Mutating a minibinder against a Streptomyces DUF2087 protein

The binder studied here covered a surface made of several helices and a long loop, where hydrophobic patches lie among charged side chains. That surface belongs to the target, a DUF2087 domain-containing protein from Streptomyces. All structures and binding effects described here were inferred by computation, not observed in experiments.

Target sequence: MQDAVHRLVEAEGPIHREVLVRHLGELLYEPQPARIRGRVEDAADRLVAEERVSETNGFFDLPDRTCTYARWPLPGLTKRPAEHVSPAERQRALLGLVEDRPGLLNAEQAVAAAAGFFGWSPRAGGAPPRLMSDLYLLRDTGVLTGWPDRLEPATGAGK

Starting binder, 63 residues: MRRRKWISKKERKKSRLELLEFLLSSFGGDEDFKKPLTENKIKAIKKALLDDDDDDDSFFRRR

The starting binder, which could not be placed reliably on the target, was the first baseline. Each mutant was made from the current baseline and compared with it.

The first mutant combined I to R at position 7 with S to D at position 58, and computed binding went down. The sites lay in a binder loop and its second helix, respectively. Neither design had a dependable pose, so contacts could not explain the drop.

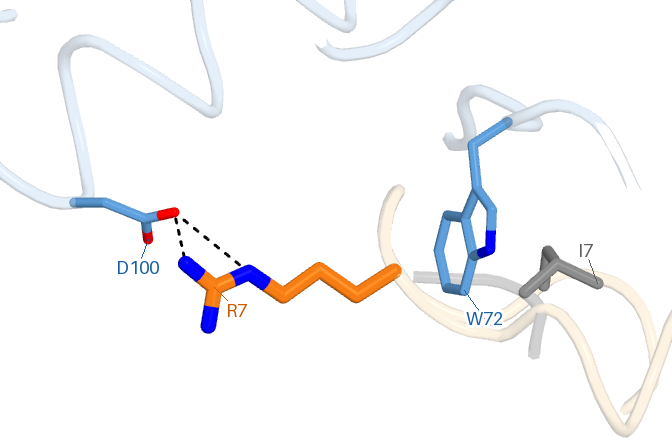
I to R at position 7 near target W72 and D100, with the old binder overlaid on the new pose, the old side chain gray, the new one orange and target residues blue. Throughout, dashed lines are the polar contacts of just the one model drawn; the discussion ignores those that don't recur across predictions.

Pairing T to A at position 38 with S to D at position 58 sent computed binding up. A well-defined pose emerged, in which A38 of the second helix only grazed target L27 and D58 made no lasting contact. Such sparse contacts left the gain unexplained, and both mutations entered the baseline.

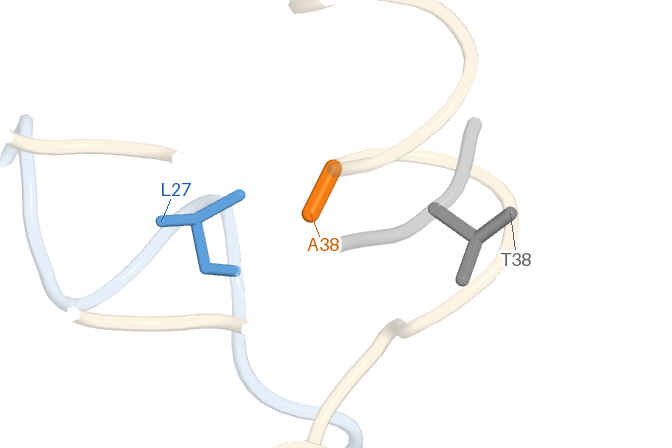
T to A at position 38, beside target L27.

Next came I to R at position 7 with R to E at position 16, and computed binding fell sharply. In the baseline, binder I7 rested against target Y69 and R71 and formed backbone hydrogen bonds with A70 and W72. Binder R16, in the first helix, made a salt bridge with target E12. The mutant had no reliable pose, possibly because it brought two negative charges together.

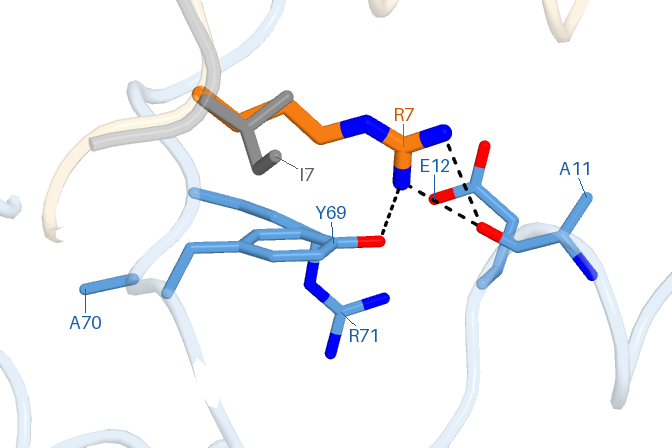
I to R at position 7, with target A11, E12, Y69, A70 and R71.

K to A at position 41, made alone, lowered computed binding. This second-helix lysine had formed a salt bridge with target E26 and leaned against L27. Alanine has neither the charge nor the reach for that double role, which probably explains why the pose became uncertain.

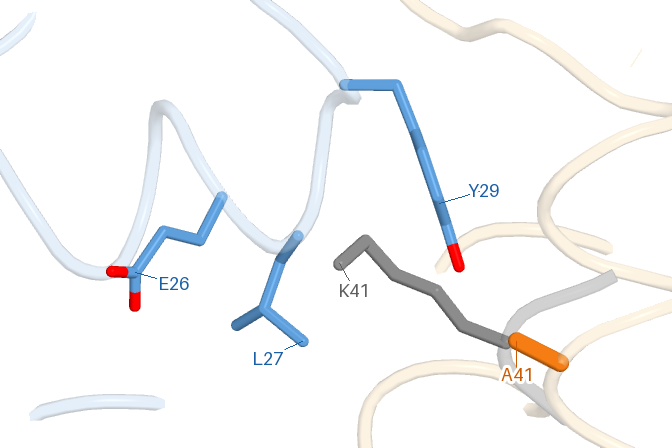
K to A at position 41, with target E26, L27 and Y29.

With R to Q at position 16 and L to I at position 19, computed binding stayed about level, and the baseline was kept. Binder Q16 replaced the salt bridge with hydrogen bonds to target E12 and H23 and touched L77. Position 19 shifted from target R7 and L8 to L8 and A11. Elsewhere, binder L23 reached target L24 while binder K41 lost its salt bridge, so gains and losses may have cancelled.

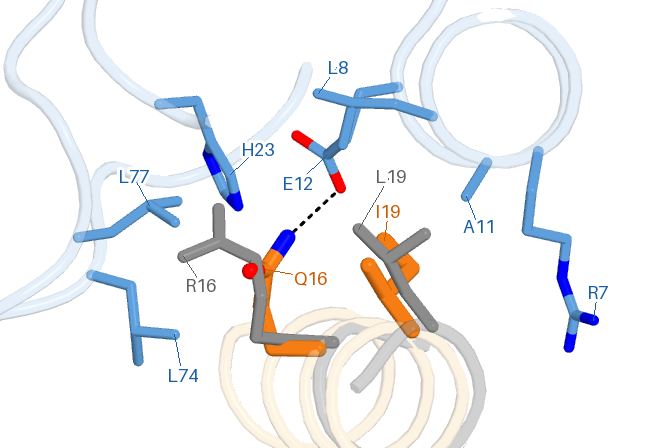
R to Q at position 16 and L to I at position 19, with target R7, L8, A11, E12, H23, L74 and L77.

Two first-helix mutations, K to Y at position 13 and F to Y at position 27, raised computed binding and were carried forward. Binder K13 had touched only target L74, whereas Y13 lay against L74 and L77 and hydrogen-bonded to the backbone of P75. Tyrosine plausibly suits this patch by offering both a broad ring and a polar tip. Position 27 stayed against target A4, and the two contributions could not be separated.

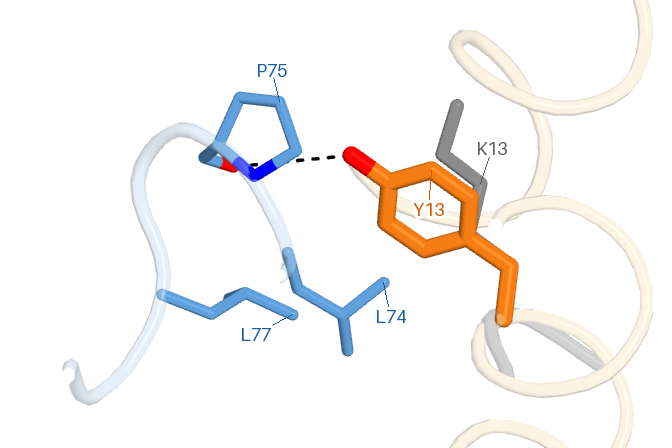
K to Y at position 13, with target L74, P75 and L77.

After I to A at position 7 and Y to R at position 13, computed binding dropped steeply. No trustworthy pose remained. Alanine probably gave up packing against target Y69 and R71, while arginine removed the ring beside target L74 and L77. Either loss could have mattered.

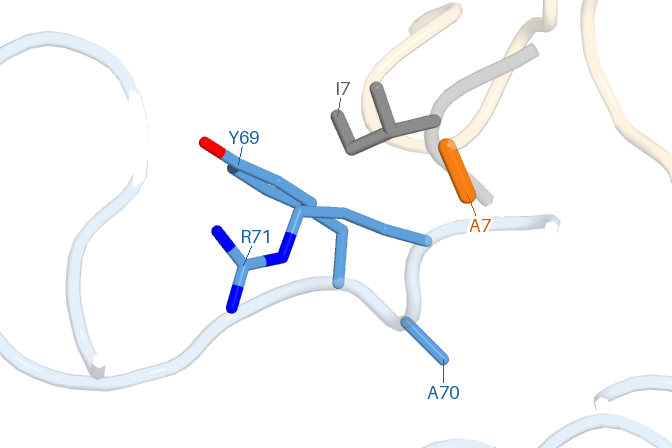
I to A at position 7, with target Y69, A70 and R71.

F to L at position 22 brought computed binding down. From the first helix, the phenylalanine had spanned target D3 and R7, but leucine reached only R7. Even charged residues offer surfaces for packing, and the smaller side chain apparently covered too little of them.

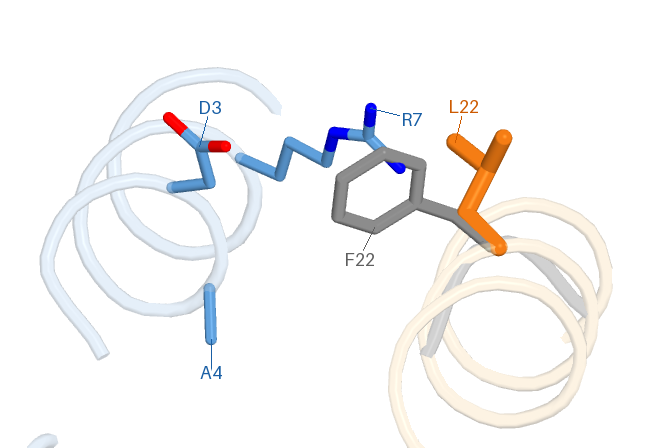
F to L at position 22, with target D3, A4 and R7.

The mutant carrying R to L at position 12 and F to M at position 59 showed lower computed binding. Binder R12 had made a salt bridge with target E12 and a hydrogen bond to the backbone of W72, despite the like charge of target R80 nearby. Leucine kept only the packing against target R71 and L74, and binder I7 and K34 each lost a hydrogen bond. Position 59 went from no steady contact to brushing target W72. The lost polar contacts seemed the likelier cause.

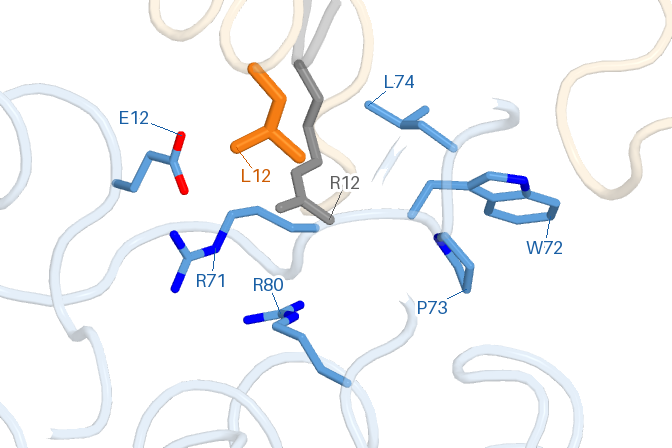
R to L at position 12, with target E12, R71, W72, L74 and R80.

I to F at position 7, together with R to K at position 12, drove computed binding far down. The binder could no longer be placed with confidence. Lysine keeps the charge but may not bridge target E12 and W72 as arginine's branched tip did. The bulkier phenylalanine might equally have fitted poorly against target Y69 and R71.

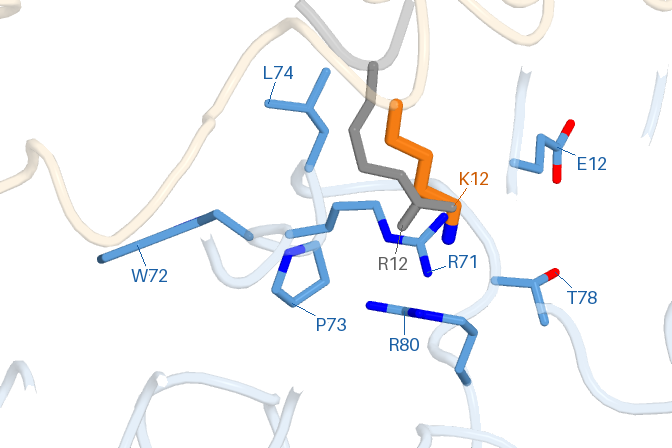
R to K at position 12, with target E12, R71, W72, L74 and R80.

When S to D at position 8 was joined with R to M at position 16, computed binding declined. Binder M16 lay against target E12, L74 and L77 but could not form a salt bridge, and loop position 8 moved from skimming target W72 to resting on Y69. The whole pose shifted: binder R4 took over the salt bridge to target D100 from K5, and binder W6 took over K5's backbone bond to target A70. This rearrangement made the cause hard to assign.

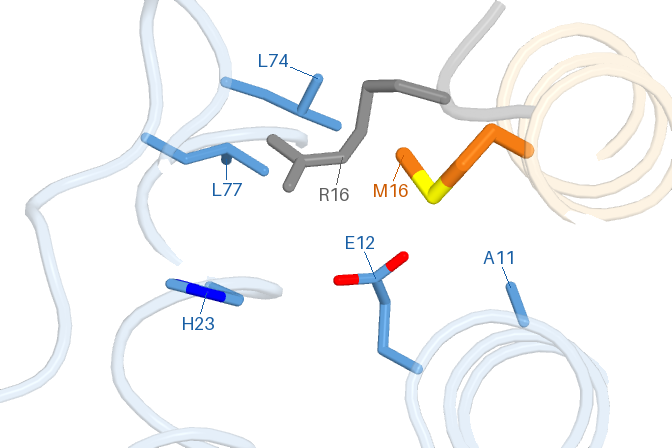
R to M at position 16, with target A11, E12, H23, L74 and L77.

F to Y at position 33 caused a large fall in computed binding. This loop phenylalanine had sat against target L27, and adding a single hydroxyl left no reliable pose. The site may lack the room or the hydrogen-bond partner that a hydroxyl needs.

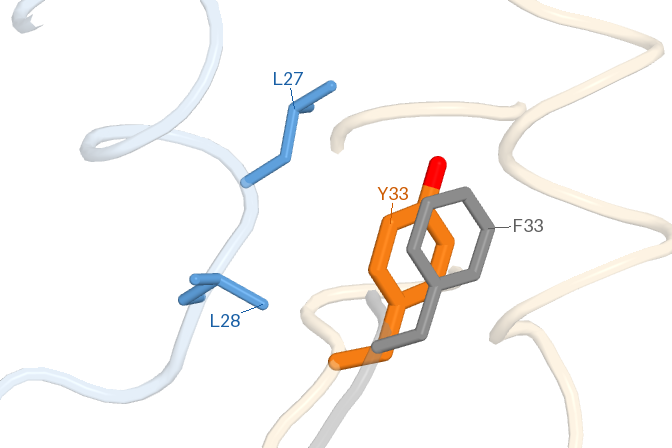
F to Y at position 33, with target L27 and L28.

L to F at position 23 left computed binding essentially unchanged and was not kept. The ring extended this first-helix contact from target A4 to L24 and L27 as well. Binder L19 and Y27 also gained contacts, but binder F22 lost its hold on target D3. A wider contact thus brought no predicted benefit.

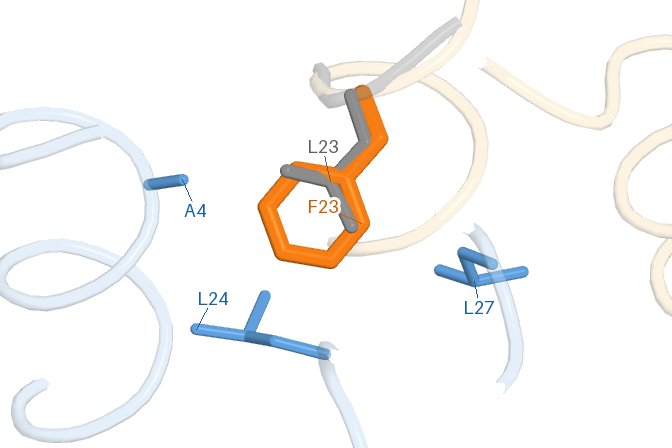
L to F at position 23, with target A4, L24 and L27.

I to R at position 7 was then combined with K to P at position 9, and computed binding went up, giving a new baseline. Binder R7 kept the isoleucine's packing and backbone bonds and added a hydrogen bond to target Y69. Binder P9 retained the lysine's contact with target W72 and added P75, although binder K34 lost a hydrogen bond to target L28. Proline often suits the start of a helix and may have steadied this one, but it was never tested alone.

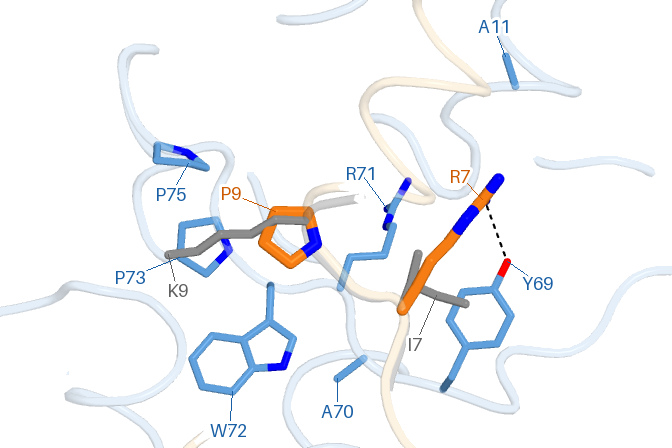
I to R at position 7 and K to P at position 9, with target Y69, A70, R71, W72 and P75.

With R to E at position 16 and F to W at position 22, computed binding plunged. Binder E16 hydrogen-bonded to target H23 and touched L77, but it set a negative charge beside target E12 in place of the salt bridge. Binder W22 kept target D3 and R7 and added A4. Repulsion was the likelier culprit, since both mutants containing E16 fared very poorly, though each carried a second mutation.

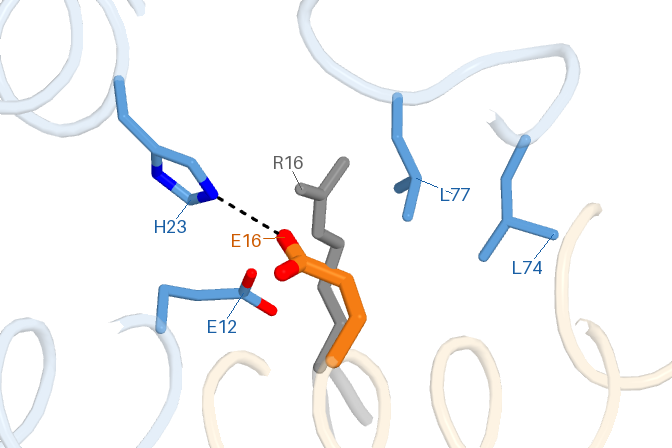
R to E at position 16, with target E12, H23, L74 and L77.

R to Q at position 7 lifted computed binding and was adopted. Glutamine lost the hydrogen bond to target Y69, yet preserved the packing on Y69 and R71 and the backbone bonds with A70 and W72. Binder R3 gained a salt bridge with target E99 and a hydrogen bond to the backbone of T68, while approaching the like-charged R92. These new bonds, or the removal of a positive charge beside target R71, may account for the rise.

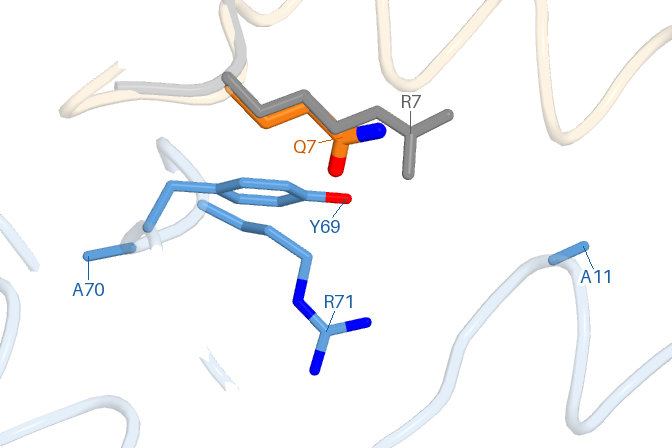
R to Q at position 7, with target A11, Y69, A70 and R71.

That mutant was the best overall, with a confidently predicted interface and computed binding far above the start. It carried the new residues Q7, P9, Y13, Y27, A38 and D58.

Final binder: MRRRKWQSPKERYKSRLELLEFLLSSYGGDEDFKKPLAENKIKAIKKALLDDDDDDDDFFRRR

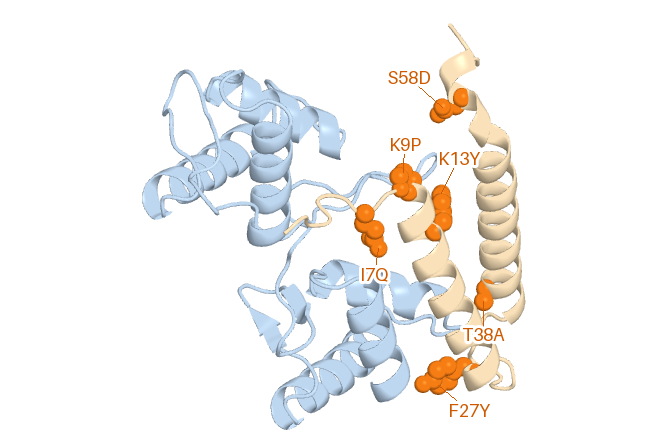
The final complex, with the target pale blue, the binder pale orange and side chains that differ from the start as orange spheres.

Overall, the predictions favored a binder whose opening loop paired its backbone with target A70 and W72 through positions 5 and 7, with glutamine preferred over arginine at 7. Binder W6 sat among target A70, A93, G96, L97 and F117, while binder R3 and K5 met the acidic E99 and D100.

In the first helix, the favored design placed proline at 9 and tyrosine at 13 against the target's long loop, and arginines at 12 and 16 beside target E12. Leucines at 19 and 23 and aromatic rings at 22 and 27 covered the target's first helix. Further along, the predictions preferred phenylalanine at 33 against target L27 and lysine at 41 opposite target E26.

Single mutations argued against a hydroxyl on the ring at 33, leucine at 22 and alanine at 41. Less certainly, because they came in pairs, the predictions also disfavored an acid at 16, replacing the arginine at 12, arginine at 13, and alanine or phenylalanine at 7.